# Fitting an antibody to a cupin, substitution by substitution

The starting design is an antibody Fv with no reliably predicted way of sitting on its target, a cupin from Pseudomonadota. All structures and binding outcomes here are computational estimates, and none has been measured.

Target: MDTLLQTDSAWDGAPYANYPSGRPEISVLRITVPAHSVLPWHTHPMPNAGYVLSGTITVEKPDGEKRTVNAGDVLPETVGSVHRGVTGDSPVTLIVFYAGSKGMPLSQRR

Starting design: VH: QVQLQESGPGLVAPSQSLSITCTVSGFPVSTQIMNWVRQPPGKGLEWLGMIDPIEEKLYNSALKSRLSISKDNSKSQVFLKMNSLHTDDTARYYCARETDKGMDYWGQGTTVTVSS VL: DIVLTQSPASLSASVGETVTITCRASGNIDNELAWYQQKQGKSPQLLVYYASKLLDGVPSRFSGSGSGTQYSLKINSLQPDDFGSYYCQHDYGPSTFGGGTKLEIK

The predicted pose of the binder on its target:
């Protein structure tokens, strides 16, 4: 058994608050991002974590803070902080788990 | 050379649907955010919506019930559809590429007139 | 949605003058503001992004400034090629444009 992630803080060091109130609704997405992509700036209203199934992605903030995540690693994503994903020479496939509540959007463009 | 060219129907009757195609070259449409913007005659610019590399879409809130944006990466094309047309939808329609520096390349636009 | 109020709506000026166009947002947009120029009969062209950063190839007589809810575009030493319409645009959620400023030769 390998622990891929156990944390109470996002990748930028910000502590997670409480899980959202209300009836839970779990989402698991497979996201394929082409090579040389710059995704829109966005936020998430709930704790979420992304496993990199293949490829590499860089997550960055508007102030230039960033983290590169390789295949086999898990990114604990920020809640409420503006960020975006960027790919280089190869595409990335992610499996992303969202710990939301019924009726919550998974992301909001900023 | 980056180029974008819009192609649309020209004249459309009220209550019908509008379909416009943006054909791009010089960059892969799969990797960029693509925007639609319109300009009624003698008036300002109005943002309509966008589609991103993972095919997420965002629309002008006042118009989103009538709008649909899609793309075909293999044909380097982005599509705008607008339903339930009114004469107020008469405008020049543009597609534009967006990078982290904003909408840096625009097509020349195509004029759509909504009239009986 | 965030509304951009652009002023003035029109402006007459002479070659060599300095002009300033303002854009006020109805809420904080964290410098996610761009300025576009549109000459009559042409497509808009990006001048300034992220409130104050000048796109490569844009003359240095253009400058953007501001933060929070208040932003401006300044054009020093107007040239004949600078006359046309100017629009601010924010990308903070669903995007909107300002109402535009028509800059005419006096």
């Amino acid at each position: 058994m390998d622990t891929l992630l156990q944390t109470d803080s996002a990748w930028d060091g910000a502590p997670y608050a409480n899980y959202p109130s209300g009836r839970p609704e779990i989402s698991v997405l497979r996201i394929t991002v082409p090579a040389h992509s710059v995704l829109p700036w966005h936020t998430h209203p709930m704790p979420n974590a992304g496993y990199v199934l293949s490829g590499t992605i860089t997550v960055e903030k508007p102030d230039g803070e960033k983290r590169t995540v390789n295949a086999g690693d898990v990114l604990p994503e920020t809640v409420g902080s503006v960020h975006r994903g960027v790919t280089g020479d190869s595409p990335v496939t992610l499996i992303v788990f969202y710990a939301g509540s019924k009726g919550m959007p998974l992301s909001q463009r900023r | 050379q980056v180029q974008l060219q819009e192609s649309g129907p020209g004249l459309v009757a009220p209550s019908q649907s509008l379909s416009i195609t943006c054909t791009v070259s010089g960059f892969p449409v799969s990797t960029q955010i693509m925007n639609w913007v319109r300009q009624p005659p003698g008036k300002g610019l109005e943002w309509l919506g966008m589609i991103d590399p993972i095919e997420e879409k965002l629309y002008n809130s006042a118009l989103k019930s009538r709008l649909s944006i899609s793309k075909d990466n293999s044909k380097s094309q982005v599509f705008l559809k607008m339903n339930s047309l009114h004469t107020d939808d008469t405008a020049r329609y543009y597609c534009a590429r967006e990078t982290d520096k904003g909408m840096d390349y625009w097509g020349q636009g195509t004029t759509v007139t909504v009239s009986s | 949605d965030i509304v951009l109020t652009q002023s003035p709506a029109s402006l007459s000026a002479s070659v060599g003058e300095t002009v300033t166009i303002t854009c006020r947002a109805s809420g904080n947009i964290d410098n996610e503001l761009a300025w576009y120029q549109q000459k009559q009969g042409k497509s808009p062209q990006l001048l300034v992004y992220y409130a104050s950063k000048l796109l490569d190839g844009v003359p240095s007589r253009f400058s953007g400034s501001g933060s929070g809810t208040q932003y401006s575009l300044k054009i020093n030493s107007l040239q004949p090629d600078d006359f046309g319409s100017y629009y601010c645009q924010h990308d903070y959620g669903p995007s909107t444009f300002g109402g535009g400023t028509k800059l005419e030769i006096k």

HC and LC mark the antibody's heavy and light chains. Numbering runs sequentially along each chain.

## HC E98D

Problem: HC E98, in CDR-H3, has no contacts we can trust. Would the shorter E98D variant bind better or worse than the starting design?

Solution: Worse, by prediction, so glutamate stays. The placement remains uncertain, leaving no contacts to explain why.

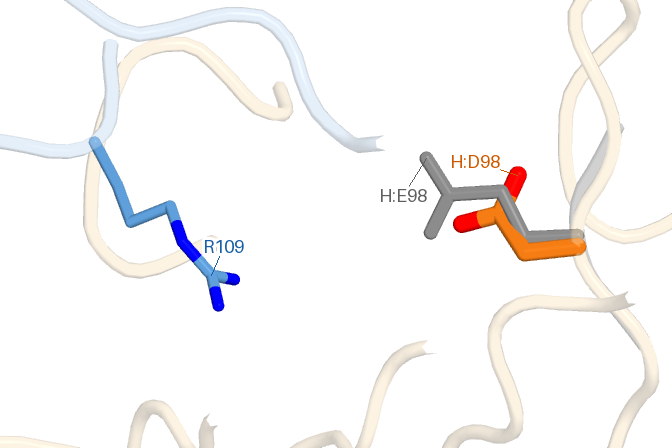
HC E98D near target R109, with the old side chain gray, the new one orange and the target blue. Only one of the repeated predictions is pictured each time, with dashes for its possible hydrogen bonds; only those that persist from model to model count as bonds in the text.

## HC S30A

Problem: HC S30, in CDR-H1, also lacks a dependable partner. Would S30A, which removes its hydroxyl, help or hurt?

Solution: It is predicted to help and is carried forward. The antibody now settles into place, with alanine grazing target P34 and S37. A small nonpolar group may suit the proline ring.

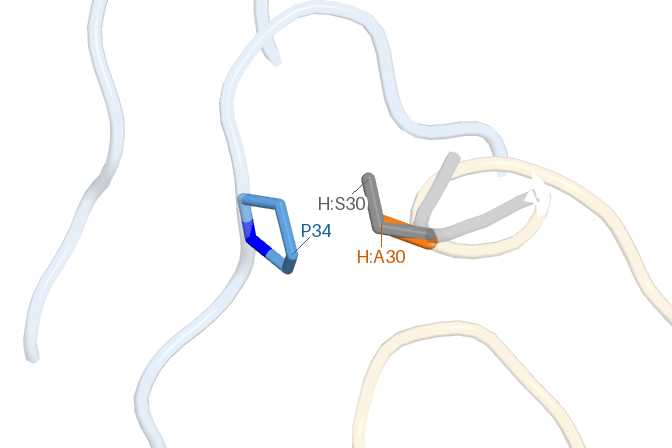
HC S30A beside target P34.

## HC D52H

Problem: HC D52, in CDR-H2, rests against target P40. Does D52H impair binding?

Solution: Yes, predicted binding is badly impaired, so aspartate stays. The antibody loses its defined placement, perhaps because histidine adds bulk and removes the negative charge.

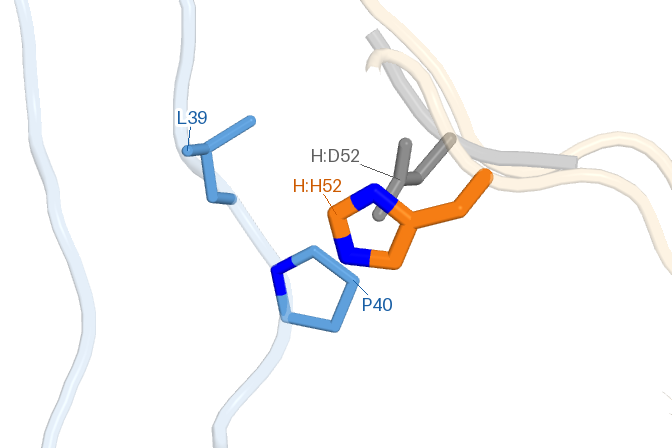
HC D52H with target L39 and P40.

## HC T31Y

Problem: HC T31, in CDR-H1, lies against target loop residue H36. Does T31Y leave binding unchanged?

Solution: No, computed binding drops sharply, and the variant is set aside. No convincing complex forms in the model, possibly because the large ring cannot fit beside this loop.

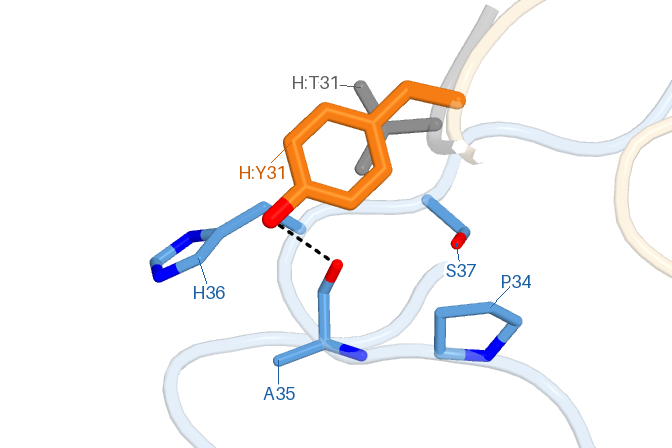
HC T31Y beside target P34 through S37.

## HC T31S, P53V and L58D

Problem: HC T31 touches target H36. In CDR-H2, HC P53 meets target S37 and L39, and HC L58 meets target R109. Evaluate T31S, P53V and L58D together: better binder, worse binder, or equivalent?

Solution: A far worse binder in the model, with no settled placement, so it is dropped. Losing proline's rigidity or leucine's packing could be responsible, but this variant cannot separate the causes.

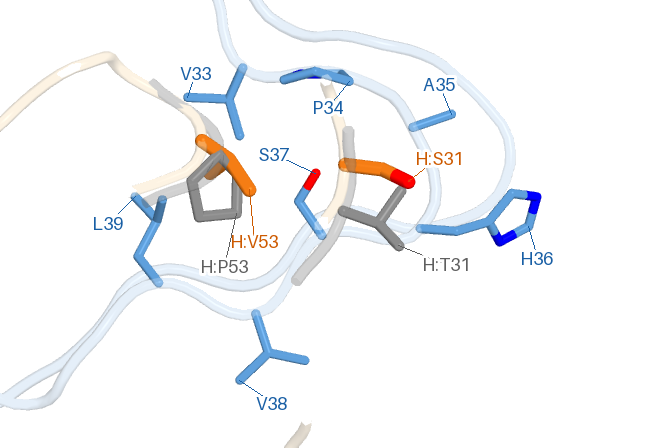
HC P53V and T31S with target V33 through L39.

## HC T31S

Problem: HC T31 still leans on target H36. With T31S alone, would the variant bind better or worse than the best design so far?

Solution: Far better, by prediction, and it joins HC S30A. Serine packs against target S37 and HC A30 closes onto target P34, although LC D30 loses a salt bridge to target R110. Shedding a methyl probably lets the loops nest more closely. The preceding loss therefore points to HC P53V, L58D or both.

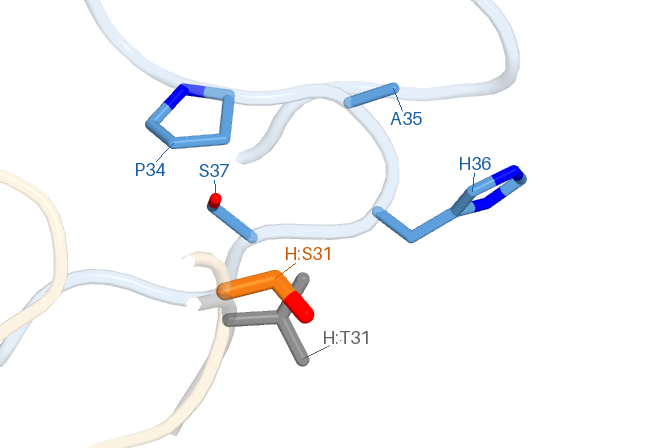
HC T31S beside target P34 through S37.

## HC S31T and D52Q, LC D91F

Problem: HC S31 touches target S37, HC D52 touches target P40, and LC D91, in CDR-L3, forms a salt bridge with target R109. Would HC S31T and D52Q with LC D91F help or hurt?

Solution: They hurt predicted binding greatly and are discarded. The antibody shifts: HC T31 meets target P34, S37 and L39, HC Q52 hydrogen-bonds to target S107, and LC F91 lies against target R109. HC A30, P53 and I54 lose their packing against target P34, S37 and V33, respectively. The new contacts apparently cannot repay the losses, though no single substitution can be blamed.

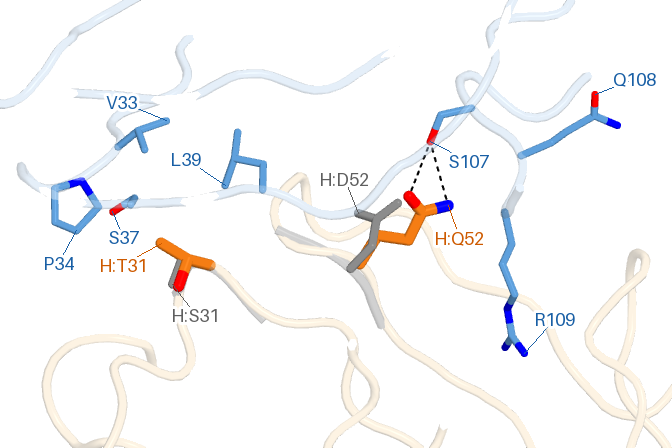
HC S31T and D52Q near target P34, S37, L39 and S107, with the old binder laid onto the new pose.

## HC S31T and D100S, LC Y92W

Problem: HC S31 meets target S37, HC D100 in CDR-H3 pairs with the charge of target R84, and LC Y92 rests on target R110. Do HC S31T and D100S with LC Y92W impair binding?

Solution: Yes, severely in the model, and none is kept. The placement becomes unreliable. Restoring threonine undoes an earlier gain, and the missing salt bridge or larger ring may add to the cost.

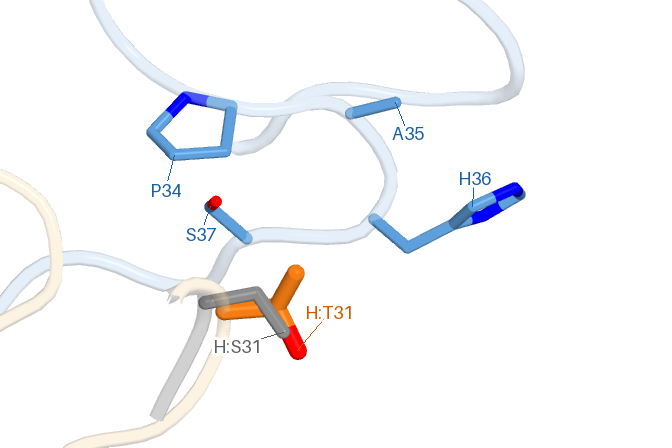
HC S31T beside target P34 through S37.

## LC K53N

Problem: LC K53, in CDR-L2, makes no lasting contact with the target. Does K53N leave binding unchanged?

Solution: Yes, predicted binding is essentially unchanged, and lysine stays. Asparagine also finds no regular partner, which may explain the indifference. LC D30 regains its salt bridge to target R110 without evident benefit.

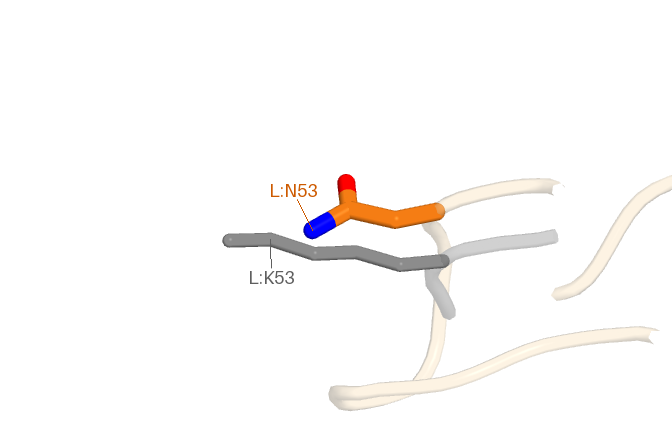
LC K53N, with no target residue close enough to draw.

## HC E56D

Problem: HC E56, in CDR-H2, only brushes target S107. Evaluate E56D: better binder, worse binder, or equivalent?

Solution: Equivalent, as computed, so it is not adopted here. Aspartate keeps the charge and the glancing contact, so probably little changes locally. The bridge from LC D30 to target R110 appears here too.

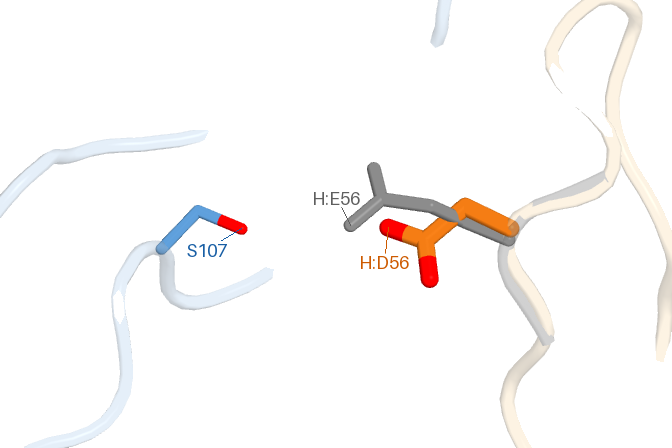
HC E56D near target S107.

## HC E56D, LC E32R and D91G

Problem: HC E56 skims target S107, LC E32 in CDR-L1 skims target W41, and LC D91 forms a salt bridge with target R109. Would a variant with HC E56D, LC E32R and LC D91G bind better or worse than the best design so far?

Solution: Better, by prediction, and all three are carried forward. LC R32 packs against target R110 and hydrogen-bonds to its backbone. LC G91 gives up the salt bridge, but LC G93 gains a backbone-to-backbone hydrogen bond with target R109, perhaps because glycine at 91 makes room. HC D56 has no consistent contact and was neutral alone, so the LC pair is the likelier source of the gain.

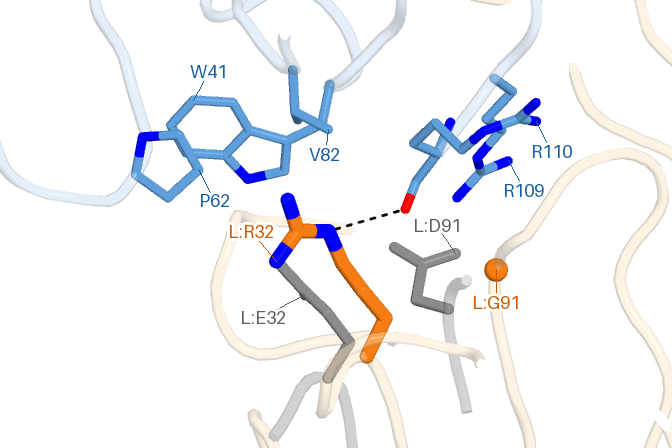
LC E32R and D91G with target W41, R109 and R110.

## LC Y92H

Problem: LC Y92, in CDR-L3, lies against target R110. Would Y92H help or hurt?

Solution: Neither, really, in the model, so tyrosine stays. Histidine makes the same contact, suggesting that either flat ring can serve.

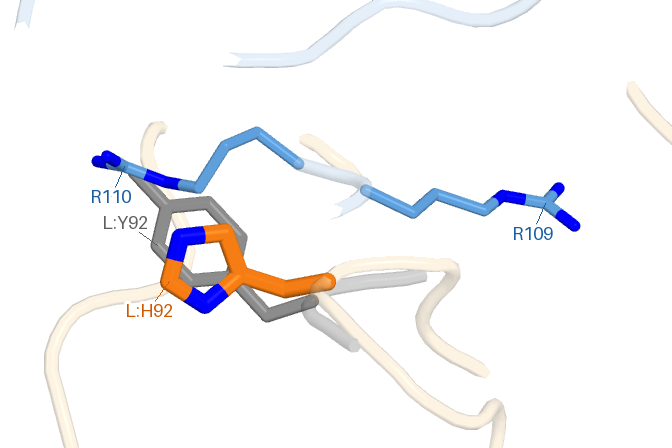
LC Y92H with target R109 and R110.

## HC I54T, LC Y92H and G93L

Problem: HC I54, in CDR-H2, covers target I31, V33 and L39. LC Y92 touches target R110, and LC G93 bonds to the backbone of target R109. Do HC I54T, LC Y92H and LC G93L impair binding?

Solution: Yes, predicted binding falls steeply, and the variant is dropped. HC T54 no longer reaches target V33, and LC L93 packs against target R109 without the backbone bond. That arginine also switches its salt bridge from HC E98 to HC D56. Since LC Y92H was neutral alone, suspicion falls on the other two substitutions.

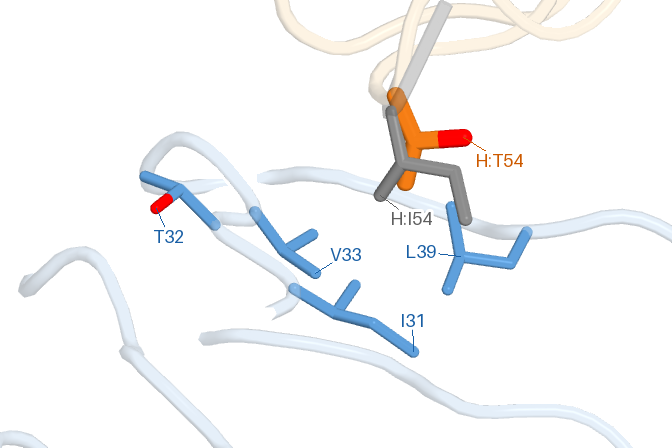
HC I54T with target I31, T32, V33 and L39.

## HC D52A

Problem: HC D52 still sits against target P40. Does trimming it with D52A leave binding unchanged?

Solution: No, computed binding goes far down, and aspartate stays. The placement is again uncertain. Alanine is small, so excess bulk cannot be the only hazard here.

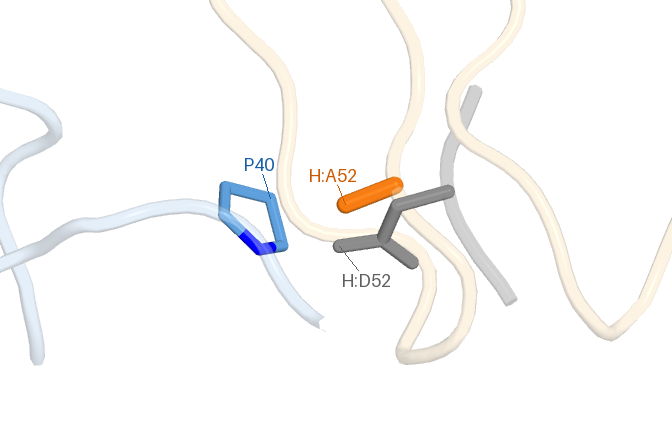
HC D52A beside target P40.

## HC D52I

Problem: Take the same contact between HC D52 and target P40. Evaluate D52I: better binder, worse binder, or equivalent?

Solution: A worse binder by prediction, and it is not kept. Isoleucine preserves the packing, which may explain the milder loss. Aspartate's size and polarity probably both matter, although the contacts show no polar partner for it.

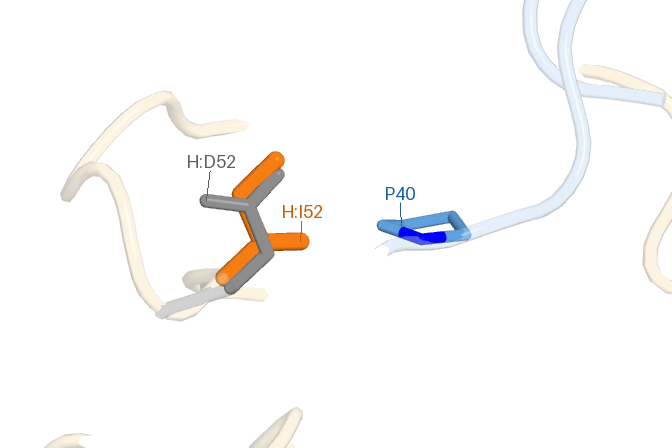
HC D52I beside target P40.

## HC A30E

Problem: HC A30 rests on target P34. Would the A30E variant bind better or worse than the best design so far?

Solution: Neither; predicted binding is about the same, and alanine stays. Glutamate also packs against target P34, while LC R32 gains contact with target W41. Small size thus seems unnecessary here, perhaps because glutamate's methylenes can stand in for alanine's methyl.

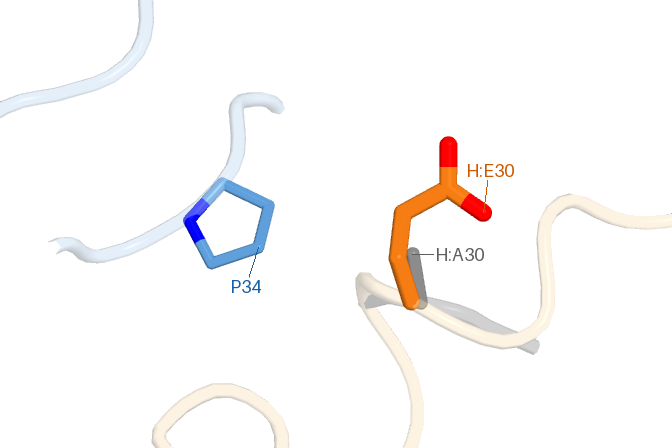
HC A30E beside target P34.

## HC Q32N and M103L, LC Y92H

Problem: HC Q32 in CDR-H1 and HC M103 in CDR-H3 have no persistent target contacts, while LC Y92 meets target R110. Would HC Q32N and M103L with LC Y92H help or hurt?

Solution: They are predicted to help, and all three are kept. LC H92 retains the packing, and neither new HC residue engages the target steadily. The contacts do not explain the gain, though the HC substitutions might subtly reshape their loops.

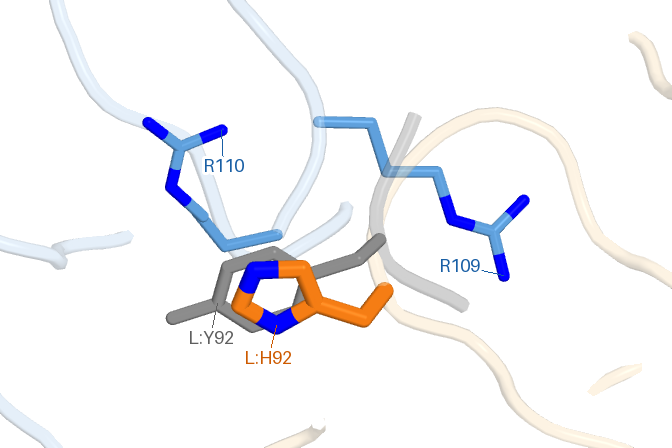
LC Y92H with target R109 and R110.

## What this cupin wants from a binder

The last variant is the best overall, with a confidently modelled interface and far better predicted binding than the start. It carries HC S30A, T31S, Q32N, E56D and M103L, plus LC E32R, D91G and Y92H.

Final design: VH: QVQLQESGPGLVAPSQSLSITCTVSGFPVASNIMNWVRQPPGKGLEWLGMIDPIEDKLYNSALKSRLSISKDNSKSQVFLKMNSLHTDDTARYYCARETDKGLDYWGQGTTVTVSS VL: DIVLTQSPASLSASVGETVTITCRASGNIDNRLAWYQQKQGKSPQLLVYYASKLLDGVPSRFSGSGSGTQYSLKINSLQPDDFGSYYCQHGHGPSTFGGGTKLEIK

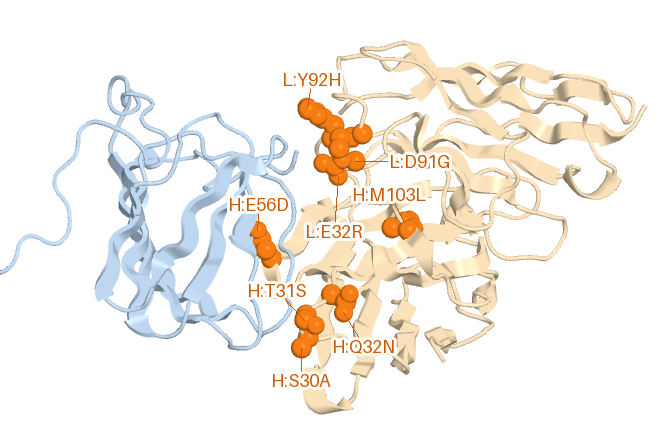
The final complex, with the target pale blue, the binder pale orange and side chains that differ from the start as orange spheres.

Along the target loop from P34 to P40, the predictions favor a close fit: alanine or glutamate at HC 30, a small serine at HC 31, and aspartate at HC 52, which shares target P40 with HC I33. HC P53 and I54 supply nonpolar packing around target L39, with the isoleucine reaching strand residues I31 and V33.

The target's arginines anchor the rest of the modelled interface. Acidic HC D100 and E98 pair with target R84 and R109, respectively, and HC L58 lies against the latter. Around target R109 and R110, the predictions favor backbone hydrogen bonds from LC R32 and G93, accompanied by glycine at LC 91 and tyrosine or histidine at LC 92.

The predictions argue most directly against enlarging HC S31 or replacing HC D52. Substitutions at HC P53, I54, L58 and D100, or at LC G93, also look risky, though that evidence comes only from combined variants.